# Designing a nanobody against a MarR family regulator

The target is a MarR family winged helix-turn-helix transcriptional regulator from Devosia sp.

Target sequence: MDAWTKFAESIFAINGLLMQAGESISRPIGQSSARWQILGGLGYGPKSVAQLARDMGHARQSVQRLANVLLKEGLLTYRDKPDDRRTVLLELSPAGQAVLSAIYQRQLQWSERVTSQLDPDQLAALATTLQDIARIVAEQTDELPTEAPKPAP

Starting nanobody, numbered sequentially along its chain: QVQLVESGGGLVQAGGSLRLSCAASGATDNIILNTWFRQAPGKEREFVAAVENESGTTTYLPSVKGRFTISRDNAKNTVYLQMSSLKPEDTAVYYCGGLARDEDNPESTTFYWGQGTQVTVSS

Backbone model:
Amino acid sequence: MDAWTKFAESIFAINGLLMQAGESISRPIGQSSARWQILGGLGYGPKSVAQLARDMGHARQSVQRLANVLLKEGLLTYRDKPDDRRTVLLELSPAGQAVLSAIYQRQLQWSERVTSQLDPDQLAALATTLQDIARIVAEQTDELPTEAPKPAP
Amino acid sequence: QVQLVESGGGLVQAGGSLRLSCAASGATDNIILNTWFRQAPGKEREFVAAVENESGTTTYLPSVKGRFTISRDNAKNTVYLQMSSLKPEDTAVYYCGGLARDEDNPESTTFYWGQGTQVTVSS
């Protein structure tokens, strides 16, 4: 097995484990990994559904449905209505901020147990390397053909 | 449904103490997170403290950590905010809040607010 295949399989395995951890961390606060991703994304400031979907790597329609649930539950609000030609921005409500803070406290307790078994300098260097690899992967993916050649009639 | 009613606000001199209470009624067994927020005149409502029902884990606004303590009395369905070393900048309407699982759909939650209680800290 070449190095790229071994790397890619390891990334998929770790992603699956992190998603499972996210469910266990957020469920006692009435949330899920997917809900947490939206709440966490809005922790950096107001965003549209389109921006959240791009950041999450999820279909816009799926993110819209989940955002509507969080709006109904009072965890999100609309940021503003600057004019009728602009995209509506979402933001955390005060309740959403409290929920995100509670999830973050749980995440810290869990991650401290994980990181206590790891070299913090190695973890930081790995995060930087992964960011570089992600940039290269995105660039090379954009250069792939988006459409198969049409068959001759 | 859940209803939340705050009490215990009032006027206090700087350096003094107050204890706020938040009495919960209705479907109180569904409450999973209890909170306190505050809102000063002309400012947005800001998070002050939270406590998780199951774990007892607490979270505080940094400026009140060490001065304020959130706690819960399960037998009375009441949440407290013990405030000490009060400062004039703590003057605000204090709101309790509660995140509760919905009775009909436990995968859904609702956040409930109390009506607020005024705290005024004079210098």

Every structure here, and every gain, loss or tie in binding, is computed rather than measured.

## CDR3 and its neighbours

Binder Glu107 grazes target Gly30, Arg35 and Glu73, while binder Ser108 hydrogen-bonds to that glutamate. Do E107D and S108G together make a better or a worse binder?

Prediction: A better binder, and the new running best. Asp107 makes a backbone hydrogen bond with target Arg35, while Gly108 gives up the bond to Glu73. Glycine's flexibility may help the loop settle, but neither replacement can be credited alone.

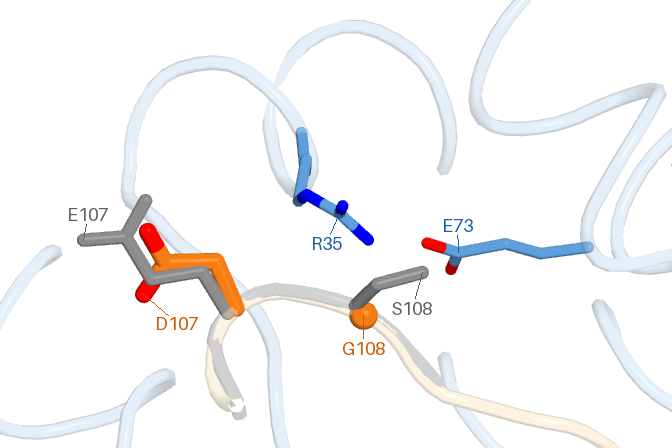
E107D and S108G beside target Arg35 and Glu73, with old side chains gray, new ones orange and target residues blue. Only one of the repeated predictions is pictured each time, with dashes for its possible hydrogen bonds; the text follows the consensus of the predictions, so the two can differ.

In CDR2, binder Glu52 rests against target Ile29 and forms a salt bridge with Arg106. Binder Asp107 bonds to target Arg35. Is binding preserved with E52M and D107S?

Prediction: No, it is greatly reduced. No reliable bound arrangement emerges. Methionine cannot form the salt bridge, which may contribute.

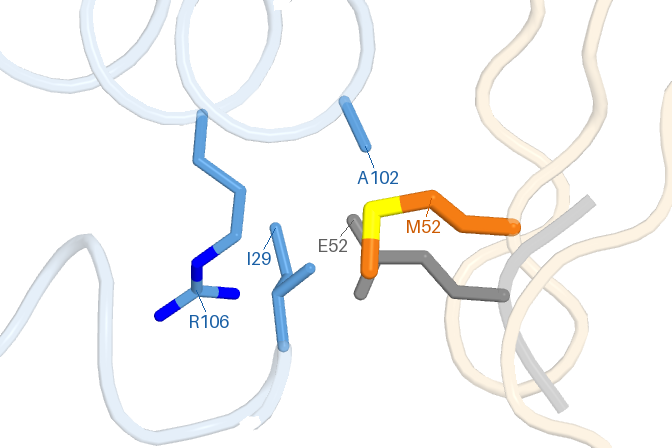
E52M beside target Ile29, Ala102 and Arg106.

Binder Phe111, in CDR3, lies against Ala95 on a target helix. Does F111R improve binding?

Prediction: No, it makes binding far worse. The mutant cannot be placed with confidence. This nonpolar patch probably suits an aromatic ring better than a charge that prefers water.

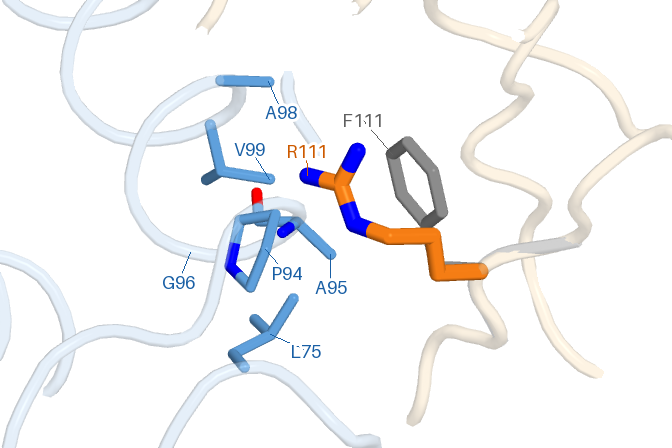
F111R laid onto the earlier design's pose, near target Leu75, Ala95 and Val99.

## Around target Ile29, Glu73 and Arg106

Binder Ile32, in CDR1, sits against target Ile29. Would you keep the I32L mutant or drop it?

Prediction: Keep it; binding improves, and it becomes the running best. Leu32 still meets Ile29. Binder Glu54 gains packing with target Pro28 and a salt bridge to Arg106, and binder Thr57 a hydrogen bond to target Gln109. Binder Arg45 and Glu52 lose packing against target Pro94 and Arg106, respectively. Leucine's different branching may let CDR2 seat more favorably.

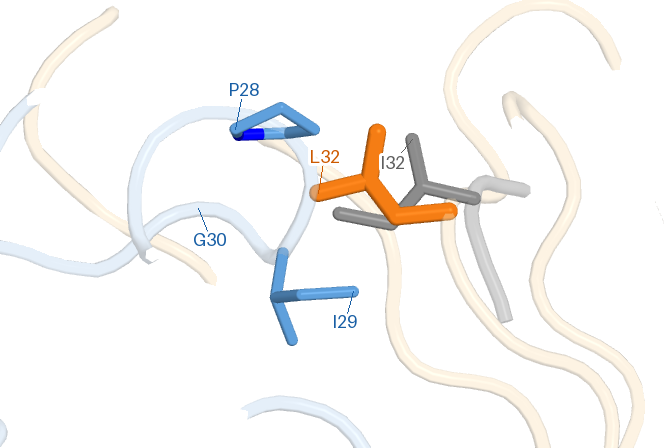
I32L beside target Pro28, Ile29 and Gly30.

With binder Leu32 against target Ile29 and binder Thr57 bonded to target Gln109, do L32V and T57V help or hurt?

Prediction: They hurt. Val32 keeps the Ile29 contact, but Val57 only brushes Gln109. The missing hydroxyl, the shorter reach at position 32, or both may be responsible.

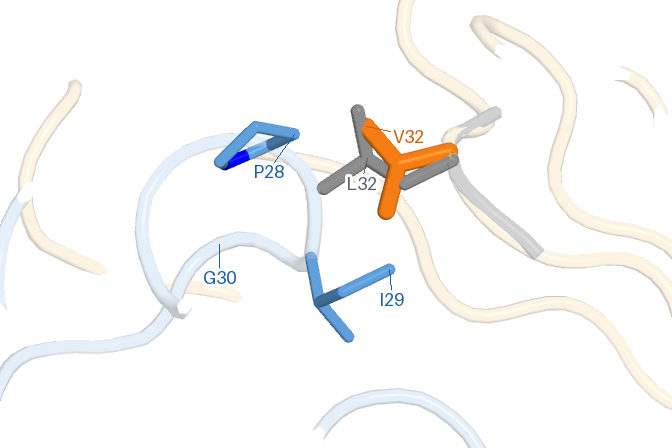
L32V beside target Pro28, Ile29 and Gly30.

Binder Ser55 skims target Arg106. Binder Thr109 rests on target Gly30 and hydrogen-bonds to Glu73 through backbone and side chain. Would you expect a better or a worse binder from S55N and T109S?

Prediction: A far worse binder. Asn55 remains peripheral, and Ser109 keeps the Glu73 bonds but leaves Gly30. Binder Glu52 regains packing with target Arg106, while binder Thr57 loses its bond to target Gln109. Threonine's methyl group at 109 may matter, though it is not tested alone.

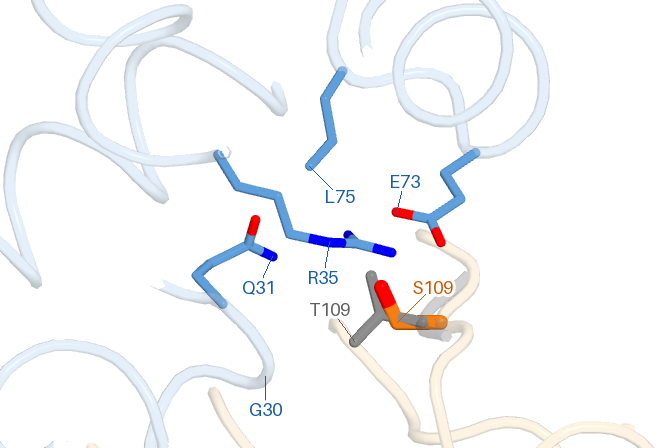
T109S beside target Gly30, Arg35 and Glu73.

In CDR3, binder Leu99 nestles against target Ile29 and Val99, and binder Arg101 hydrogen-bonds to the backbone of target Arg27. Does binding survive L99F and R101K?

Prediction: No, it falls sharply. With no dependable complex to inspect, one can only suspect that phenylalanine crowds the site or that lysine bonds less well to the backbone.

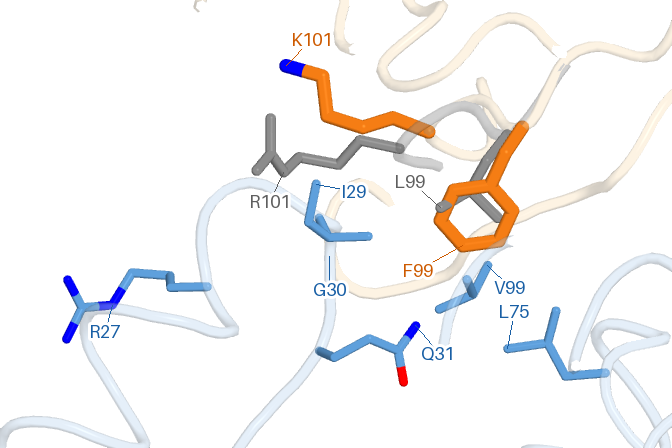
L99F and R101K beside target Arg27, Ile29 and Val99.

Binder Leu99 covers target Ile29 and Val99, whereas binder Gly108 scarcely meets target Arg35 and Glu73. Do L99T and G108L improve binding?

Prediction: No, they make it much worse. Thr99 loses the packing, and Leu108 only grazes target Val69, Lys72 and Glu73. Binder Phe47 and Thr59 pick up target Ser101 and Gln105, but binder Glu54 and Thr57 lose the contacts gained with I32L. A smaller, more polar residue at 99 or added bulk at 108 may shift the whole nanobody.

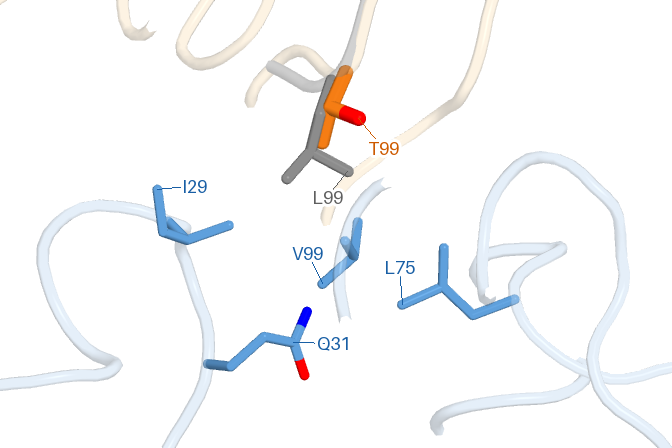
L99T beside target Ile29, Leu75 and Val99.

Binder Glu52 touches target Ile29 and pairs with Arg106, while binder Thr57 hydrogen-bonds to target Gln109. Would you keep or drop a mutant with E52D and T57I?

Prediction: Keep it; binding improves, making this the running best. Asp52 leaves Ile29 but retains the salt bridge, and Ile57 lies along target Gln105, Arg106 and Gln109. Isoleucine may repay the lost hydrogen bond with packing that the shorter valine does not achieve, although the gain belongs to the pair.

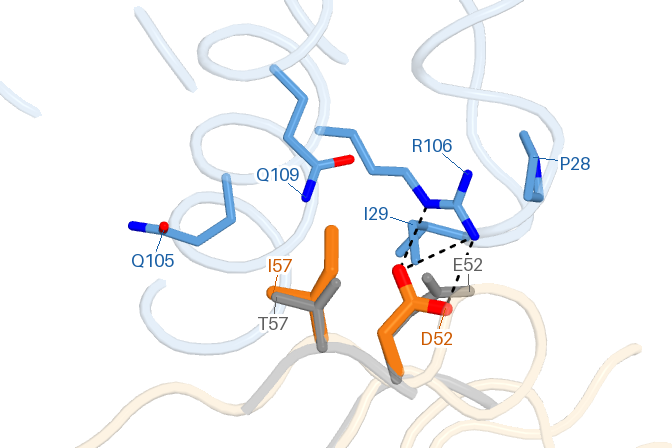
T57I and E52D beside target Ile29, Gln105, Arg106 and Gln109.

## The CDR1 and CDR3 contacts

Binder Leu32 contacts target Ile29, and binder Asp107 has its backbone bond with target Arg35. Do L32F and D107S help or hurt?

Prediction: They hurt badly. The mutant finds no convincing placement. The ring may be too bulky, but D107S also appears in an earlier large loss and could be to blame.

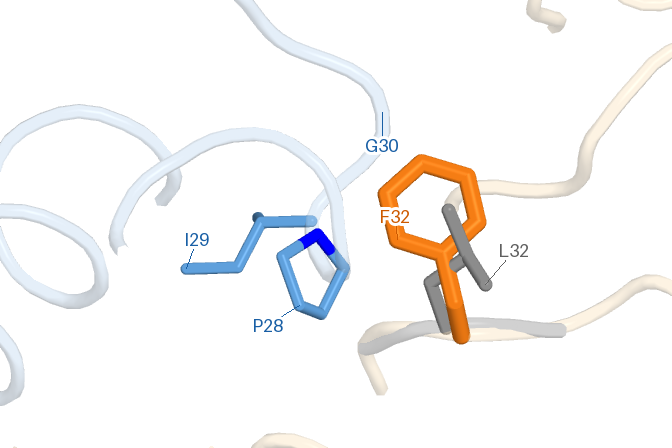
L32F beside target Pro28, Ile29 and Gly30.

Binder Thr109 sits on target Gly30 and bonds to Glu73. Does T109K give a better or a worse binder?

Prediction: A far worse binder. Lys109 lies against both residues and bonds to the Gly30 backbone, but loses the side-chain bond to Glu73 and approaches target Arg35. Binder Ser55 gains a bond to target Arg106, while binder Leu99 and Arg101 release target Val99 and Arg27. Repulsion from Arg35 plausibly displaces CDR3.

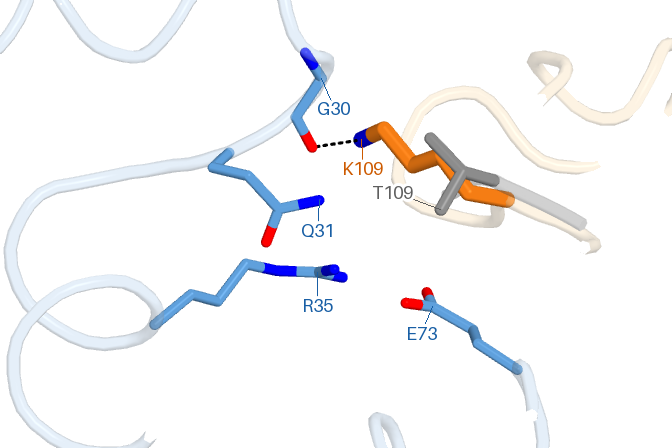
T109K beside target Gly30, Arg35 and Glu73.

Binder Arg101 holds the backbone of target Arg27, and binder Phe111 covers target Ala95. Is binding preserved with R101S and F111W?

Prediction: No, it drops steeply. The bound structure is too uncertain to explain why. Serine may be too short for the bond, or tryptophan too large for the patch.

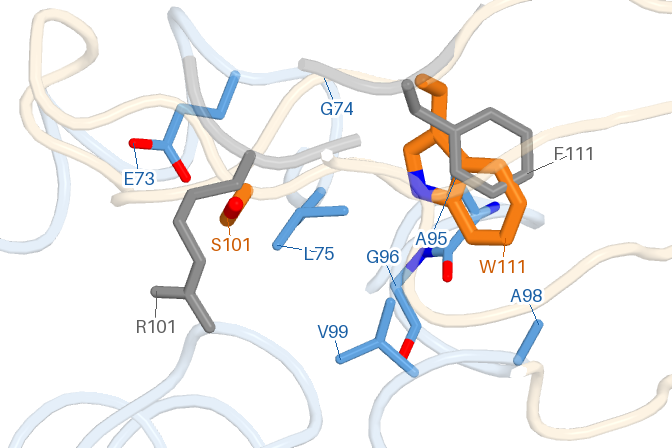
R101S and F111W laid onto the earlier design's pose, near target Glu73, Leu75, Ala95 and Val99.

Binder Leu32 leans on target Ile29, and binder Ser55 just reaches target Arg106. Do L32R and S55D improve binding?

Prediction: No, it becomes far worse. No trustworthy complex forms in the model. A charge against nonpolar Ile29 is a likely cause.

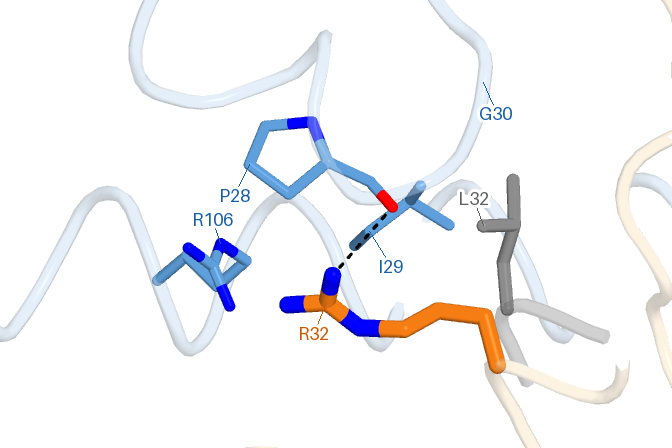
L32R beside target Pro28, Ile29 and Arg106.

Binder Leu33 fits against Val99 and Ala102 on a target helix, while binder Asp107 bonds to target Arg35. Would you keep or drop L33R with D107R?

Prediction: Drop them; binding suffers greatly. The nanobody's position is unresolved. Arg33 might bury a charge, and Arg107 might repel target Arg35.

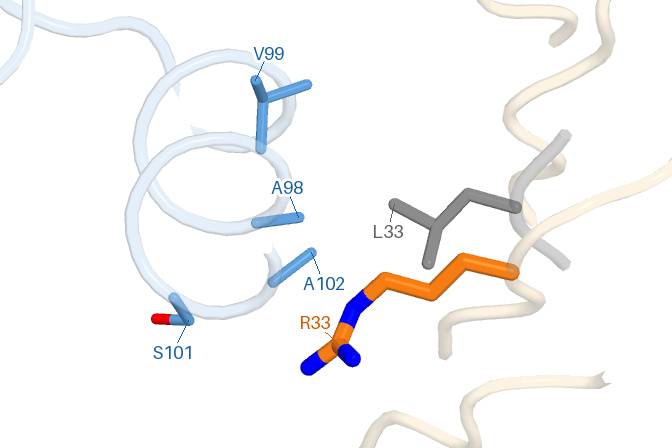
L33R beside target Ala98, Val99 and Ala102.

Binder Thr109 engages target Gly30 and Glu73, and binder Thr110 lightly touches the latter. Do T109R and T110Y help or hurt?

Prediction: They hurt severely. Arg109 bonds to the Gly30 backbone but loses the Glu73 hydrogen bonds and presses against target Arg35, while Tyr110 stays marginal. Binder Thr59 gains target Gln105, but binder Leu99 and Arg101 again release target Val99 and Arg27. The resemblance to T109K suggests that a long, positive side chain is unwelcome here.

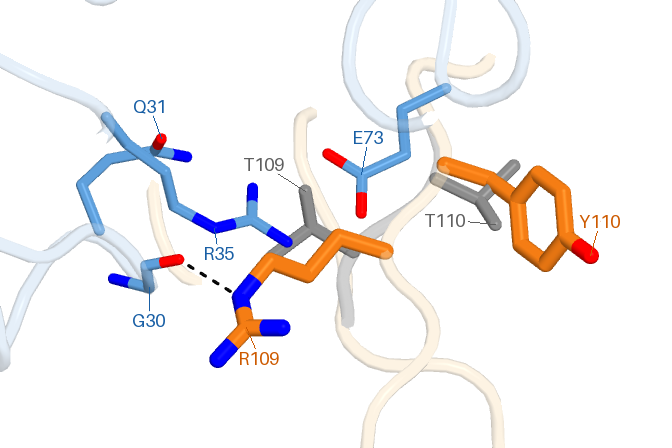
T109R and T110Y beside target Gly30, Arg35 and Glu73.

## The charged rim and the Ile29 loop

Binder Ser55 skims target Arg106, and binder Asp102 lies near the like charge of target Glu73. Do S55D and D102G make a better or a worse binder?

Prediction: Neither; it stays comparable, and the running best is unchanged. Asp55 forms a salt bridge with Arg106, and Gly102 has no steady contact. However, binder Glu54 loses its own bridge, so the gain may be merely a trade. Binder Leu33 takes over from Leu32 at target Ile29, and binder Thr59 meets target Ser101 and Gln105. Since S55D is tolerated here, L32R is the likelier cause of their earlier joint loss.

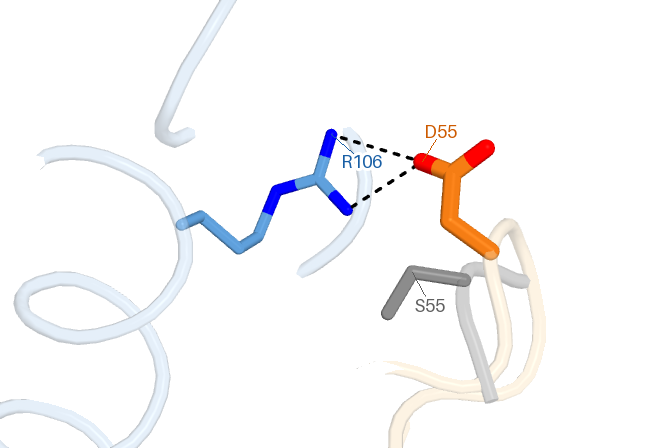
S55D beside target Arg106.

Binder Leu32 rests on target Ile29, and binder Gly108 brushes target Arg35 and Glu73. Is binding preserved with L32G and G108A?

Prediction: No, it is much reduced. Gly32 hardly reaches target Pro28 and Ile29, Ala108 adds no firm contact, and binder Arg101 gains packing with target Gly30. Removing leucine probably leaves a gap, though alanine could also restrict CDR3.

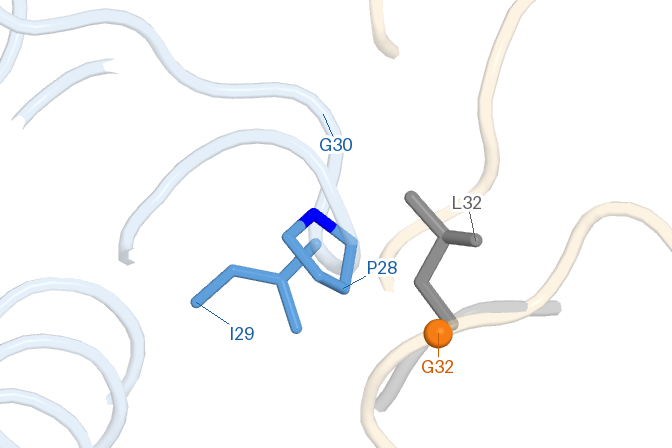
L32G beside target Pro28, Ile29 and Gly30.

## The whole interface

The overall best design carries I32L, E52D, T57I, E107D and S108G. It is predicted to be far better than the start, with a confidently modelled interface.

Final sequence: QVQLVESGGGLVQAGGSLRLSCAASGATDNILLNTWFRQAPGKEREFVAAVDNESGITTYLPSVKGRFTISRDNAKNTVYLQMSSLKPEDTAVYYCGGLARDEDNPDGTTFYWGQGTQVTVSS

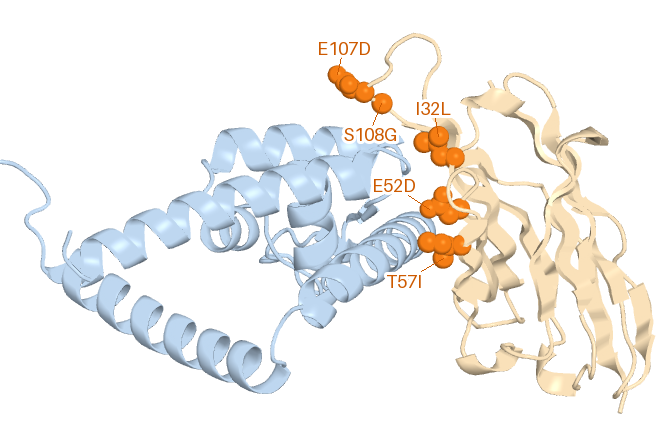
The final complex, with the target pale blue, the binder pale orange and side chains that differ from the start as orange spheres.

The predictions favor a nonpolar centre: binder Leu32 and Leu99 on target Ile29, and binder Leu33, Phe37, Phe47 and Phe111 along the target helix from Pro94 to Ala102. In CDR2, they favor acidic Asp52 and Glu54 facing target Arg106, with binder Ile57 packed alongside. In CDR3, they favor Arg101 reaching the backbone of target Arg27, binder Asp107 and Gly108 near target Arg35, and binder Thr109 fitting target Gly30 and Glu73.

The clearest things to avoid are positive side chains at binder positions 109 and 111. Paired replacements also argue, less directly, against arginine at 32, 33 or 107, against resizing the leucines at 32 and 99, and against replacing Arg101 or enlarging Gly108.